Scientist: What are the two sequences?

Colleague: The target is a Winogradskyella phosphopantetheinyl transferase (holo-ACP synthase), possibly just one domain: MVGNDIVDIAKAKKDSNWQRPRFLDKLFTGKEQEFIKNSEDKTITVWQLWSMKEAAYKLYVQKHPSRFYAPKQFECVAHASIWKVNYKEFSCYLSIKKTTDYIVSEARLIPHKMTSELVVFKDENLKSQSQVLRDKLSERISKIESISTNSIEFQKSEFDIPIMKFDSKRMNVSLTHHGRFGAFAF

The starting binder is a nanobody: QVQLVESGGGLVQAGGSLKVSCAASGRTVRELGTAWFRQAPGKEREFVSGIAINDFTKYADSVKGRFTISRDNTKNTVSLQMDSLKPEDTAVYYCAARLGWSLLKFGEDEFKYWGQGTQVTVSS

Co-folded model of the target and the binder:
């Protein structure tokens, strides 16, 4: 089980005014807002924490199939150089990669190194970006499992949760794209 | 499990105003990211405006300042108020919805549920 989320930093800066009234209050706890205020780059920190919440939620709904909206309740916590997200009794670990161009957050139930594979798109407006990600993920699974890509089926559950099916197996996957960038994990 | 029905399309003179509405059933619009797309004859469908679950709004550059998206949780609708209409706004307007939390992502492939569309025609 895995959740991930990618943020194109340039596109996030262009498309968002996170500084507008009540934006932070709607999405972030007091502790998270304090962390943002004390950070060197507030904009990057906002989108890092947000991507962590989205990644954790995607992992959560794989474990507990559902759809709901509770971003403040998915609280990002740093302790001893480890990032976690907590939601009620649920807890998960975050691996985060930041570059000058993008942020990738990956959530798993255990501590881990980043496994999300990056995809760079030529044009951020390509309609086929989701299909490109699905195709590359299928190619990767095909190599690992030593099976034909034709025997791999991409499905979404009734809760819109992605699953790869092959050889009577069901594999939880996570796919994400934003602007020029995408990522997948399994 | 989510159904979307558009209404409010019609014929309007250039410079006029029109409001299109999207009624949702099966889930509350409070739980949905919602967007409007449009398709003119012979053109690809394009993003117009979106509203995320947290009321974050996004507009295509071609409509920014003229169109306003809003959500009414009581009526379970999302509406697009279109002012200062131009002939190039002529299109079928589609309502779309998704179950994710995304604030920034309004690509067509983010949306699972689609309405049948409502025609908007702006005469010169």
């Amino acid at each position: 089980m895995v959740g991930n989320d990618i943020v194109d930093i340039a596109k996030a800066k262009k498309d968002s005014n996170w500084q507008r009234p009540r934006f932070l209050d709607k999405l972030f706890t007091g502790k998270e807002q304090e962390f943002i205020k004390n950070s060197e780059d507030k904009t990057i920190t906002v989108w890092q924490l947000w991507s962590m919440k989205e990644a954790a939620y995607k992992l959560y709904v794989q474990k507990h199939p559902s759809r709901f909206y509770a971003p403040k309740q998915f609280e990002c916590v740093a302790h001893a150089s480890i990032w976690k997200v907590n939601y009620k009794e649920f807890s998960c670990y975050l691996s985060i990669k930041k570059t000058t161009d993008y942020i990738v957050s990956e959530a798993r139930l255990i501590p881990h190194k980043m496994t999300s594979e990056l995809v760079v798109f030529k044009d951020e407006n390509l309609k086929s970006q989701s299909q490109v990600l699905r195709d590359k993920l299928s190619e990767r699974i095909s190599k690992i499992e030593s099976i034909s890509t034709n025997s791999i089926e991409f499905q979404k559950s009734e809760f819109d949760i992605p699953i790869m099916k092959f050889d009577s197996k069901r594999m939880n996957v996570s796919l994400t794209h934003h602007g020029r960038f995408g990522a997948f994990a399994f | 499990q989510v159904q979307l029905v558009e209404s409010g399309g019609g014929l309007v003179q250039a410079g006029g105003s029109l409001k299109v509405s999207c009624a949702a059933s099966g889930r509350t619009v409070r739980e949905l990211g919602t967007a409007w797309f449009r398709q003119a004859p012979g053109k690809e469908r394009e993003f117009v405006s979106g509203i995320a679950i947290n009321d974050f709004t996004k507009y295509a550059d071609s409509v920014k300042g003229r169109f306003t998206i809003s959500r009414d949780n009581t009526k379970n609708t999302v509406s697009l108020q279109m002012d200062s209409l131009k002939p190039e706004d002529t299109a079928v307007y589609y309502c779309a919805a998704r179950l994710g939390w995304s604030l920034l992502k309004f690509g067509e492939d983010e949306f699972k549920y689609w309405g049948q569309g409502t025609q908007v025609t702006v005469s010169s």

Numbering runs sequentially along each chain. Nothing here has been made or tested; structures and outcomes alike are computed.

Scientist: What does the site look like?

Colleague: The binder's CDR3 reaches an aromatic region around the target's Phe23, Trp47, Trp50 and Tyr69, and a polar one around Asp5, His177 and His178. CDR2 lies by the target's Asp15, Lys26 and Leu27, and the framework meets its Lys127. Each mutant edits the binder and is compared with the baseline, the best design so far.

Scientist: Is the predicted effect of Leu103Pro, Leu104Ile and Lys105Gly on affinity positive, negative or null?

Colleague: Strongly negative. The original leucines fit against the target's Trp47 and its neighbors, while Lys105 pairs with the target's Asp5. The mutant has no reliable placement, so the blame can't be divided.

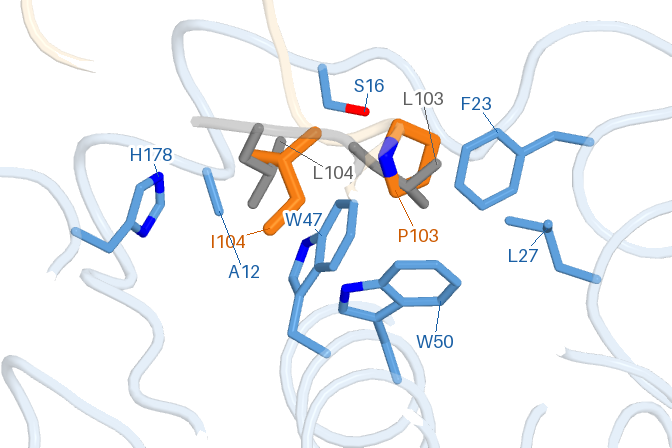
Leu103Pro and Leu104Ile near the target's Phe23, Trp47, Trp50 and His178, with old side chains gray, new ones orange and target residues blue. Each close-up shows one of several predicted models, with close polar atoms joined by dashes; the discussion ignores those that don't recur across predictions.

Scientist: Is Lys105Thr alone predicted to bind worse than the baseline?

Colleague: Yes, worse. Lysine forms a salt bridge with the target's Asp5 and hydrogen bonds with Thr176 and the Ile6 backbone. Threonine only rests on His178, and the binder's Leu103 loses some packing too. Length and positive charge both seem useful here.

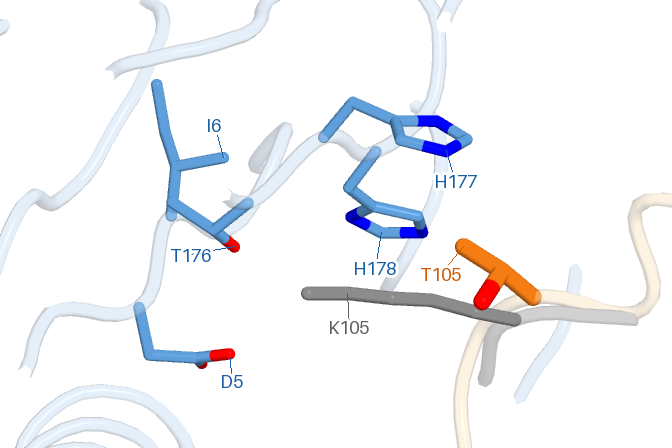
Lys105Thr beside the target's Asp5, Ile6, Thr176, His177 and His178.

Scientist: Rate Arg27Glu, Leu99Ile and Leu104Trp for predicted affinity.

Colleague: Very negative, most likely. Originally Arg27 grazes the target's Arg67, Leu99 leans on it, and Leu104 sits among the target's Ala12, Trp47 and His178. Tryptophan may crowd that space, but with no trustworthy pose that remains a guess.

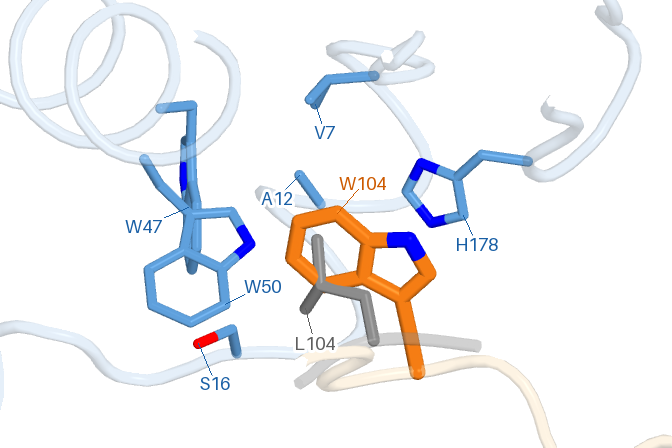
Leu104Trp amid the target's Ala12, Trp47, Trp50 and His178.

Scientist: Do Asn54Gly, Leu99Gly and Leu103Ile make a better binder in the predictions?

Colleague: No, it's about the same. Position 54 trades packing on the target's Leu27 and Tyr69 for a backbone hydrogen bond to Lys26. Gly99 lets go of the target's Arg67, which the binder's Arg27 now presses against despite their like charges. Isoleucine keeps leucine's aromatic partners. Gains and losses may cancel.

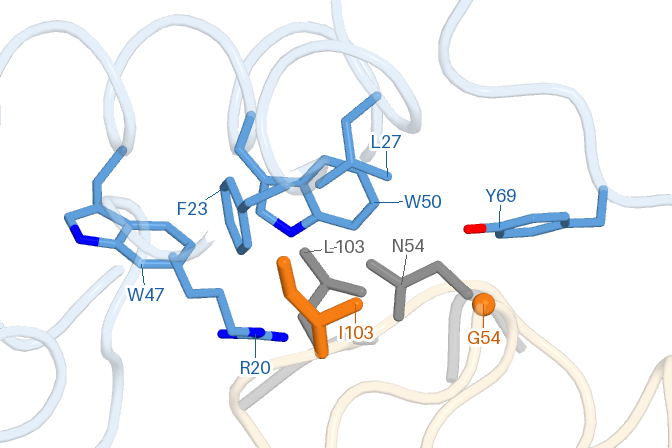
Leu103Ile and Asn54Gly near the target's Phe23, Leu27, Trp47, Trp50 and Tyr69.

Scientist: What is the expected effect of Glu110Leu on affinity?

Colleague: Roughly null. Glutamate scarcely reaches the target's His177, whereas leucine packs against it. That added contact apparently isn't enough to matter.

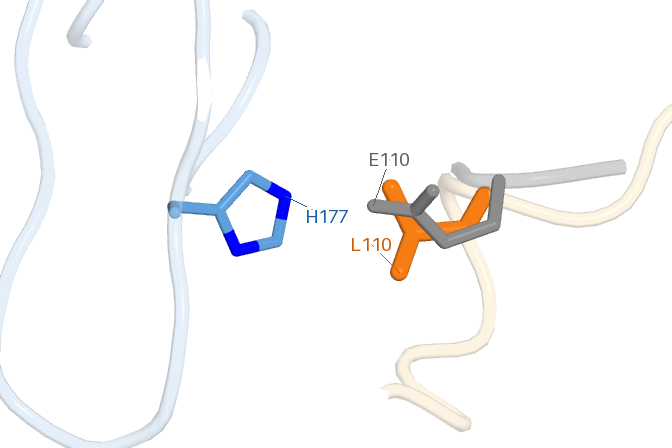
Glu110Leu beside the target's His177.

Scientist: Is the mutant with Lys58Asn, Trp101Glu and Ser102Lys expected to bind worse?

Colleague: Yes, far worse. Lys58 normally pairs with the target's Asp15, Ser102 brushes Glu54, and Trp101 fills a pocket lined by Trp50, Tyr57, Tyr69 and Pro71. Putting a charge in that pocket is plausibly costly, but the edits come together and no dependable complex emerges.

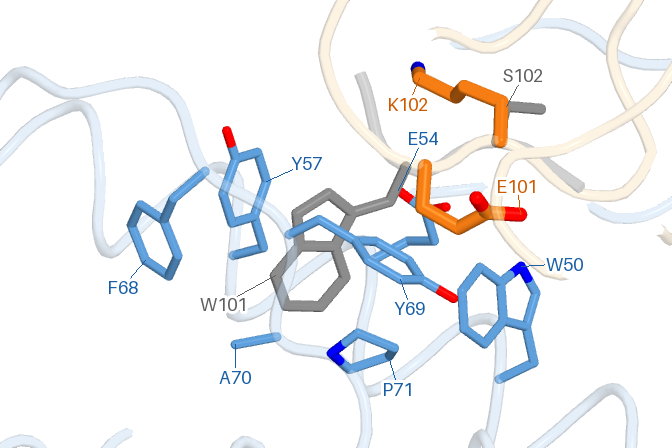
Trp101Glu and Ser102Lys near the target's Trp50, Glu54, Tyr57, Tyr69 and Pro71.

Scientist: How would you rate Ile53Met for predicted affinity?

Colleague: Positive, most likely, and it joins the baseline. Both side chains pack on the target's Tyr69, so the contacts don't explain the gain. Flexible methionine may simply fit the ring better.

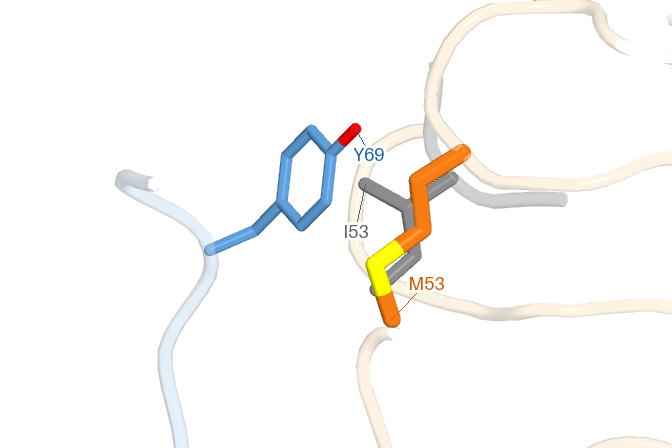
Ile53Met against the target's Tyr69.

Scientist: Do Arg27Pro, Asp55Ser and Leu103Trp improve modelled binding?

Colleague: No, they make it much worse. Proline drops the faint contact with the target's Arg67, and serine gives up the salt bridge to Lys26. Tryptophan keeps leucine's partners, but the binder's Asn54 and Leu104 lose some packing. Lost charge pairing and crowding could both contribute.

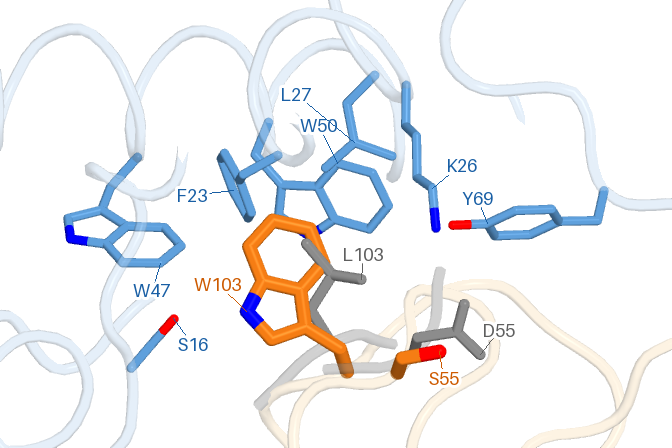
Leu103Trp and Asp55Ser near the target's Phe23, Lys26, Leu27, Trp47 and Trp50.

Scientist: Is Glu110Tyr positive, negative or null for computed affinity?

Colleague: Positive, so it is carried forward. Tyrosine packs on the target's His177 and hydrogen bonds to its backbone, which leucine's side chain cannot do. The binder's Leu104 also reaches the target's Val7. These gains seem to outweigh Lys105 losing its bond to the target's Thr176.

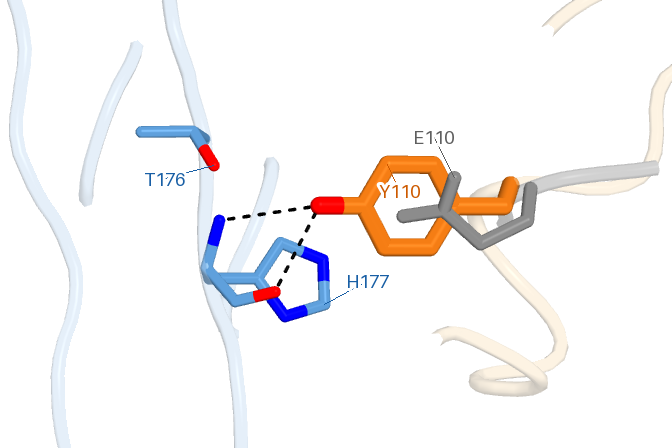
Glu110Tyr beside the target's Thr176 and His177.

Scientist: Is Phe56Lys predicted to be worse than that baseline?

Colleague: Yes, far worse. In the baseline, Phe56 lies on the target's Phe23, Lys26 and Leu27. Lysine leaves that patch and ends up against the target's Arg20, another positive charge. Lost hydrophobic packing and repulsion are the likely causes, and links to the target's Lys127 disappear too.

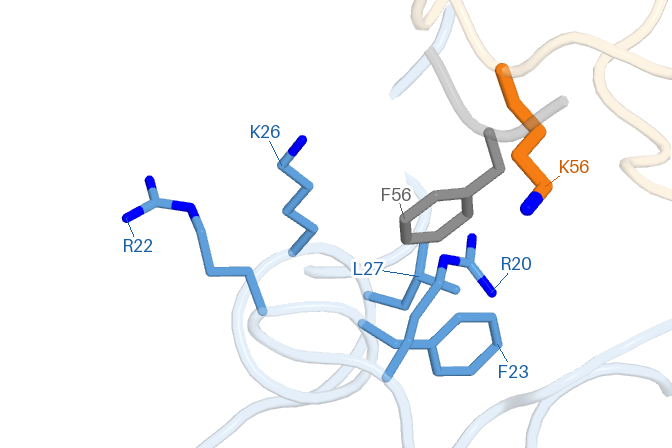
Phe56Lys near the target's Arg20, Phe23, Lys26 and Leu27.

Scientist: Rate Tyr110Met for expected affinity.

Colleague: Negative, most likely. Methionine still touches the target's His177 but lacks the backbone hydrogen bond, and the binder's Lys105 regaining the target's Thr176 doesn't compensate. Together with the leucine mutant, this suggests that tyrosine's ring and hydroxyl offer more than hydrophobic contact alone.

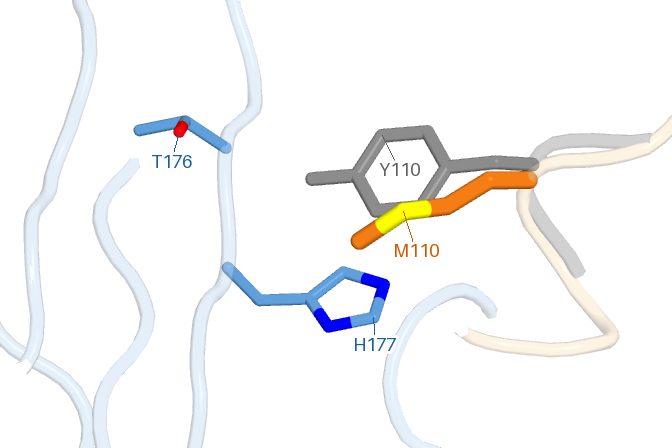
Tyr110Met beside the target's Thr176 and His177.

Scientist: Do Met53Glu, Phe56Trp and Leu104Trp give a better binder, as modelled?

Colleague: No, a far worse one. Glutamate stays on the target's Tyr69 but brings a charge to it. Trp56 shifts off the target's Lys26 and Leu27 toward Arg20 and Trp47, while Trp104 loses the target's Val7 and Ala12. The binder's Leu103 also loses packing, which suggests crowding, though no single edit can be blamed.

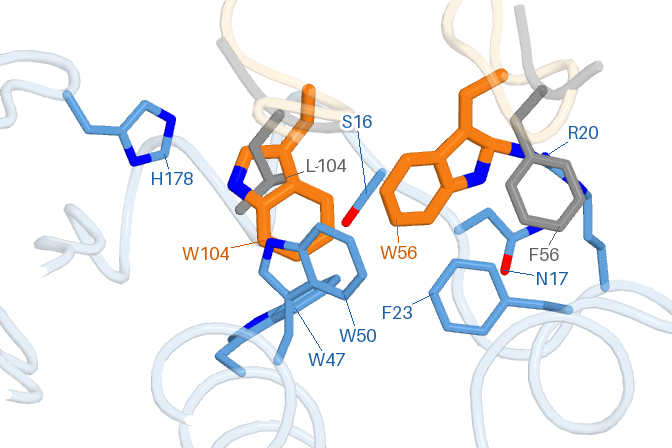
Leu104Trp and Phe56Trp near the target's Arg20, Phe23, Trp47, Trp50 and His178.

Scientist: What is the predicted effect of Asn54Tyr, Lys58Arg and Gly107Ser?

Colleague: Positive, and all three enter the baseline. Tyr54 gives up asparagine's hydrogen bonds but spreads across the target's Lys26, Leu27 and Pro71. Arg58 keeps the salt bridge to the target's Asp15 and adds a bond to its backbone, while Ser107 just skims His177. The binder's Met53 also gains the target's Trp50 and Pro71. The credit belongs to the set.

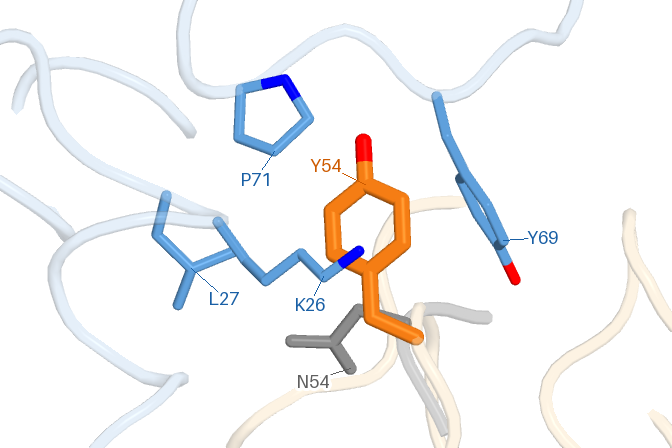
Asn54Tyr among the target's Lys26, Leu27, Tyr69 and Pro71.

Scientist: Is the mutant with Phe56Ile, Arg58Tyr and Trp101Met computed to bind worse?

Colleague: Yes, worse. Isoleucine keeps the target's Phe23 but loses Lys26 and Leu27. Tyrosine touches the target's Asp15 without a salt bridge. Methionine fills less of the pocket and lacks tryptophan's hydrogen bond to the target's Phe68 backbone. Any of these could contribute.

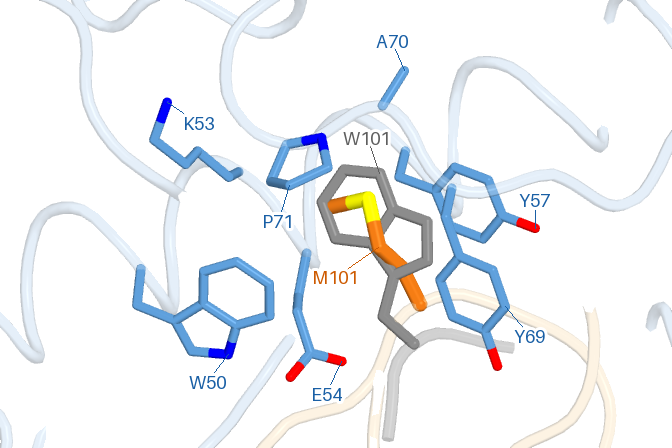
Trp101Met among the target's Trp50, Lys53, Tyr57, Tyr69 and Pro71.

Scientist: Rate Trp101Tyr alone for predicted affinity.

Colleague: Negative, most likely. Tyrosine hydrogen bonds to the target's Ala70 backbone instead of Phe68, and no longer packs on Lys53 or Phe74. The binder's Gly33 also loses its bond to the target's Tyr69. The pocket seems to suit tryptophan's larger ring system.

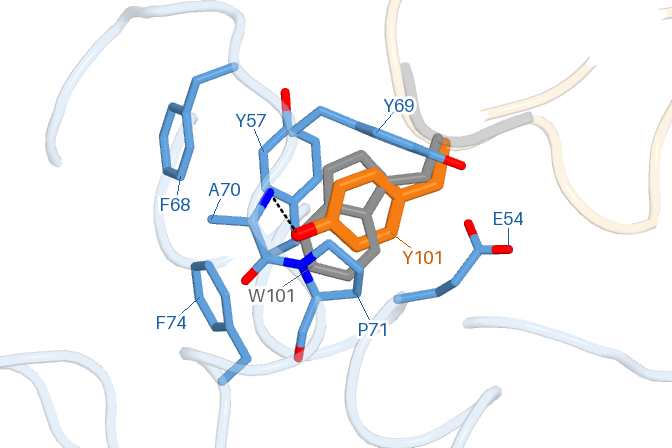
Trp101Tyr among the target's Tyr57, Phe68, Tyr69, Ala70 and Phe74.

Scientist: Does Leu103Ile alone improve expected binding?

Colleague: No, it's comparable, and leucine stays. Isoleucine loses the target's Leu27 but keeps Phe23, Trp47 and Trp50, so either medium-sized hydrophobic side chain appears to fit.

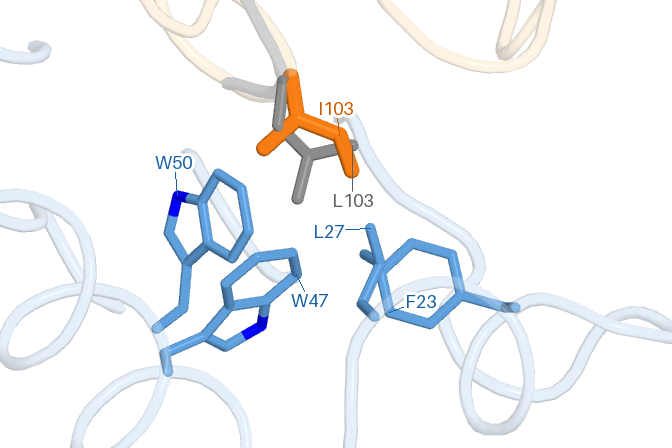
Leu103Ile against the target's Phe23, Leu27, Trp47 and Trp50.

Scientist: Which design is best overall?

Colleague: The one carrying Ile53Met, Asn54Tyr, Lys58Arg, Gly107Ser and Glu110Tyr. It is predicted to bind far better than the start, with a confidently modelled interface: QVQLVESGGGLVQAGGSLKVSCAASGRTVRELGTAWFRQAPGKEREFVSGIAMYDFTRYADSVKGRFTISRDNTKNTVSLQMDSLKPEDTAVYYCAARLGWSLLKFSEDYFKYWGQGTQVTVSS

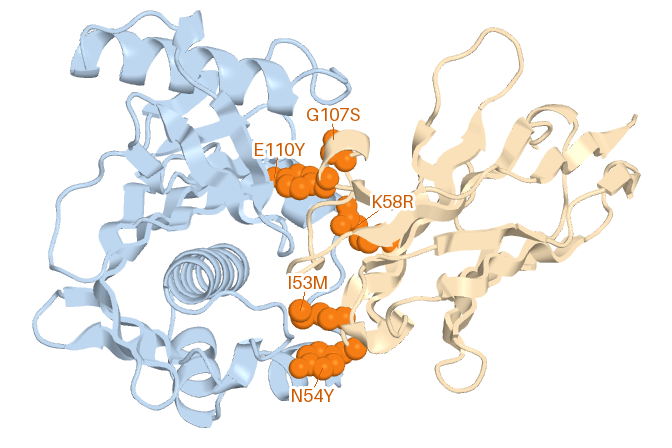
The final complex, with the target pale blue, the binder pale orange and side chains that differ from the start as orange spheres.

Scientist: So what does this target want from a binder?

Colleague: The predictions favor a hydrophobic center: the binder's Trp101 in the aromatic pocket, leucine or isoleucine at 103, and Leu104 beside them. In CDR2 they favor Met53 on the target's Tyr69 and Phe56 on its Phe23 patch, with Tyr54 and Arg58 supported as part of a set.

Around that center, they favor polar anchors: the binder's Lys105 pairing with the target's Asp5, and Tyr110 bonding to the target's His177 backbone. The binder's Asp109 also bonds to the target's Ser130 and His177, though it is never edited.

They disfavor lysine at 56, threonine at 105, a smaller ring at 101 and a purely hydrophobic replacement for Tyr110. Tryptophan at 103 or 104 and glutamate at 53 or 101 also look risky, although that evidence comes only from combined edits.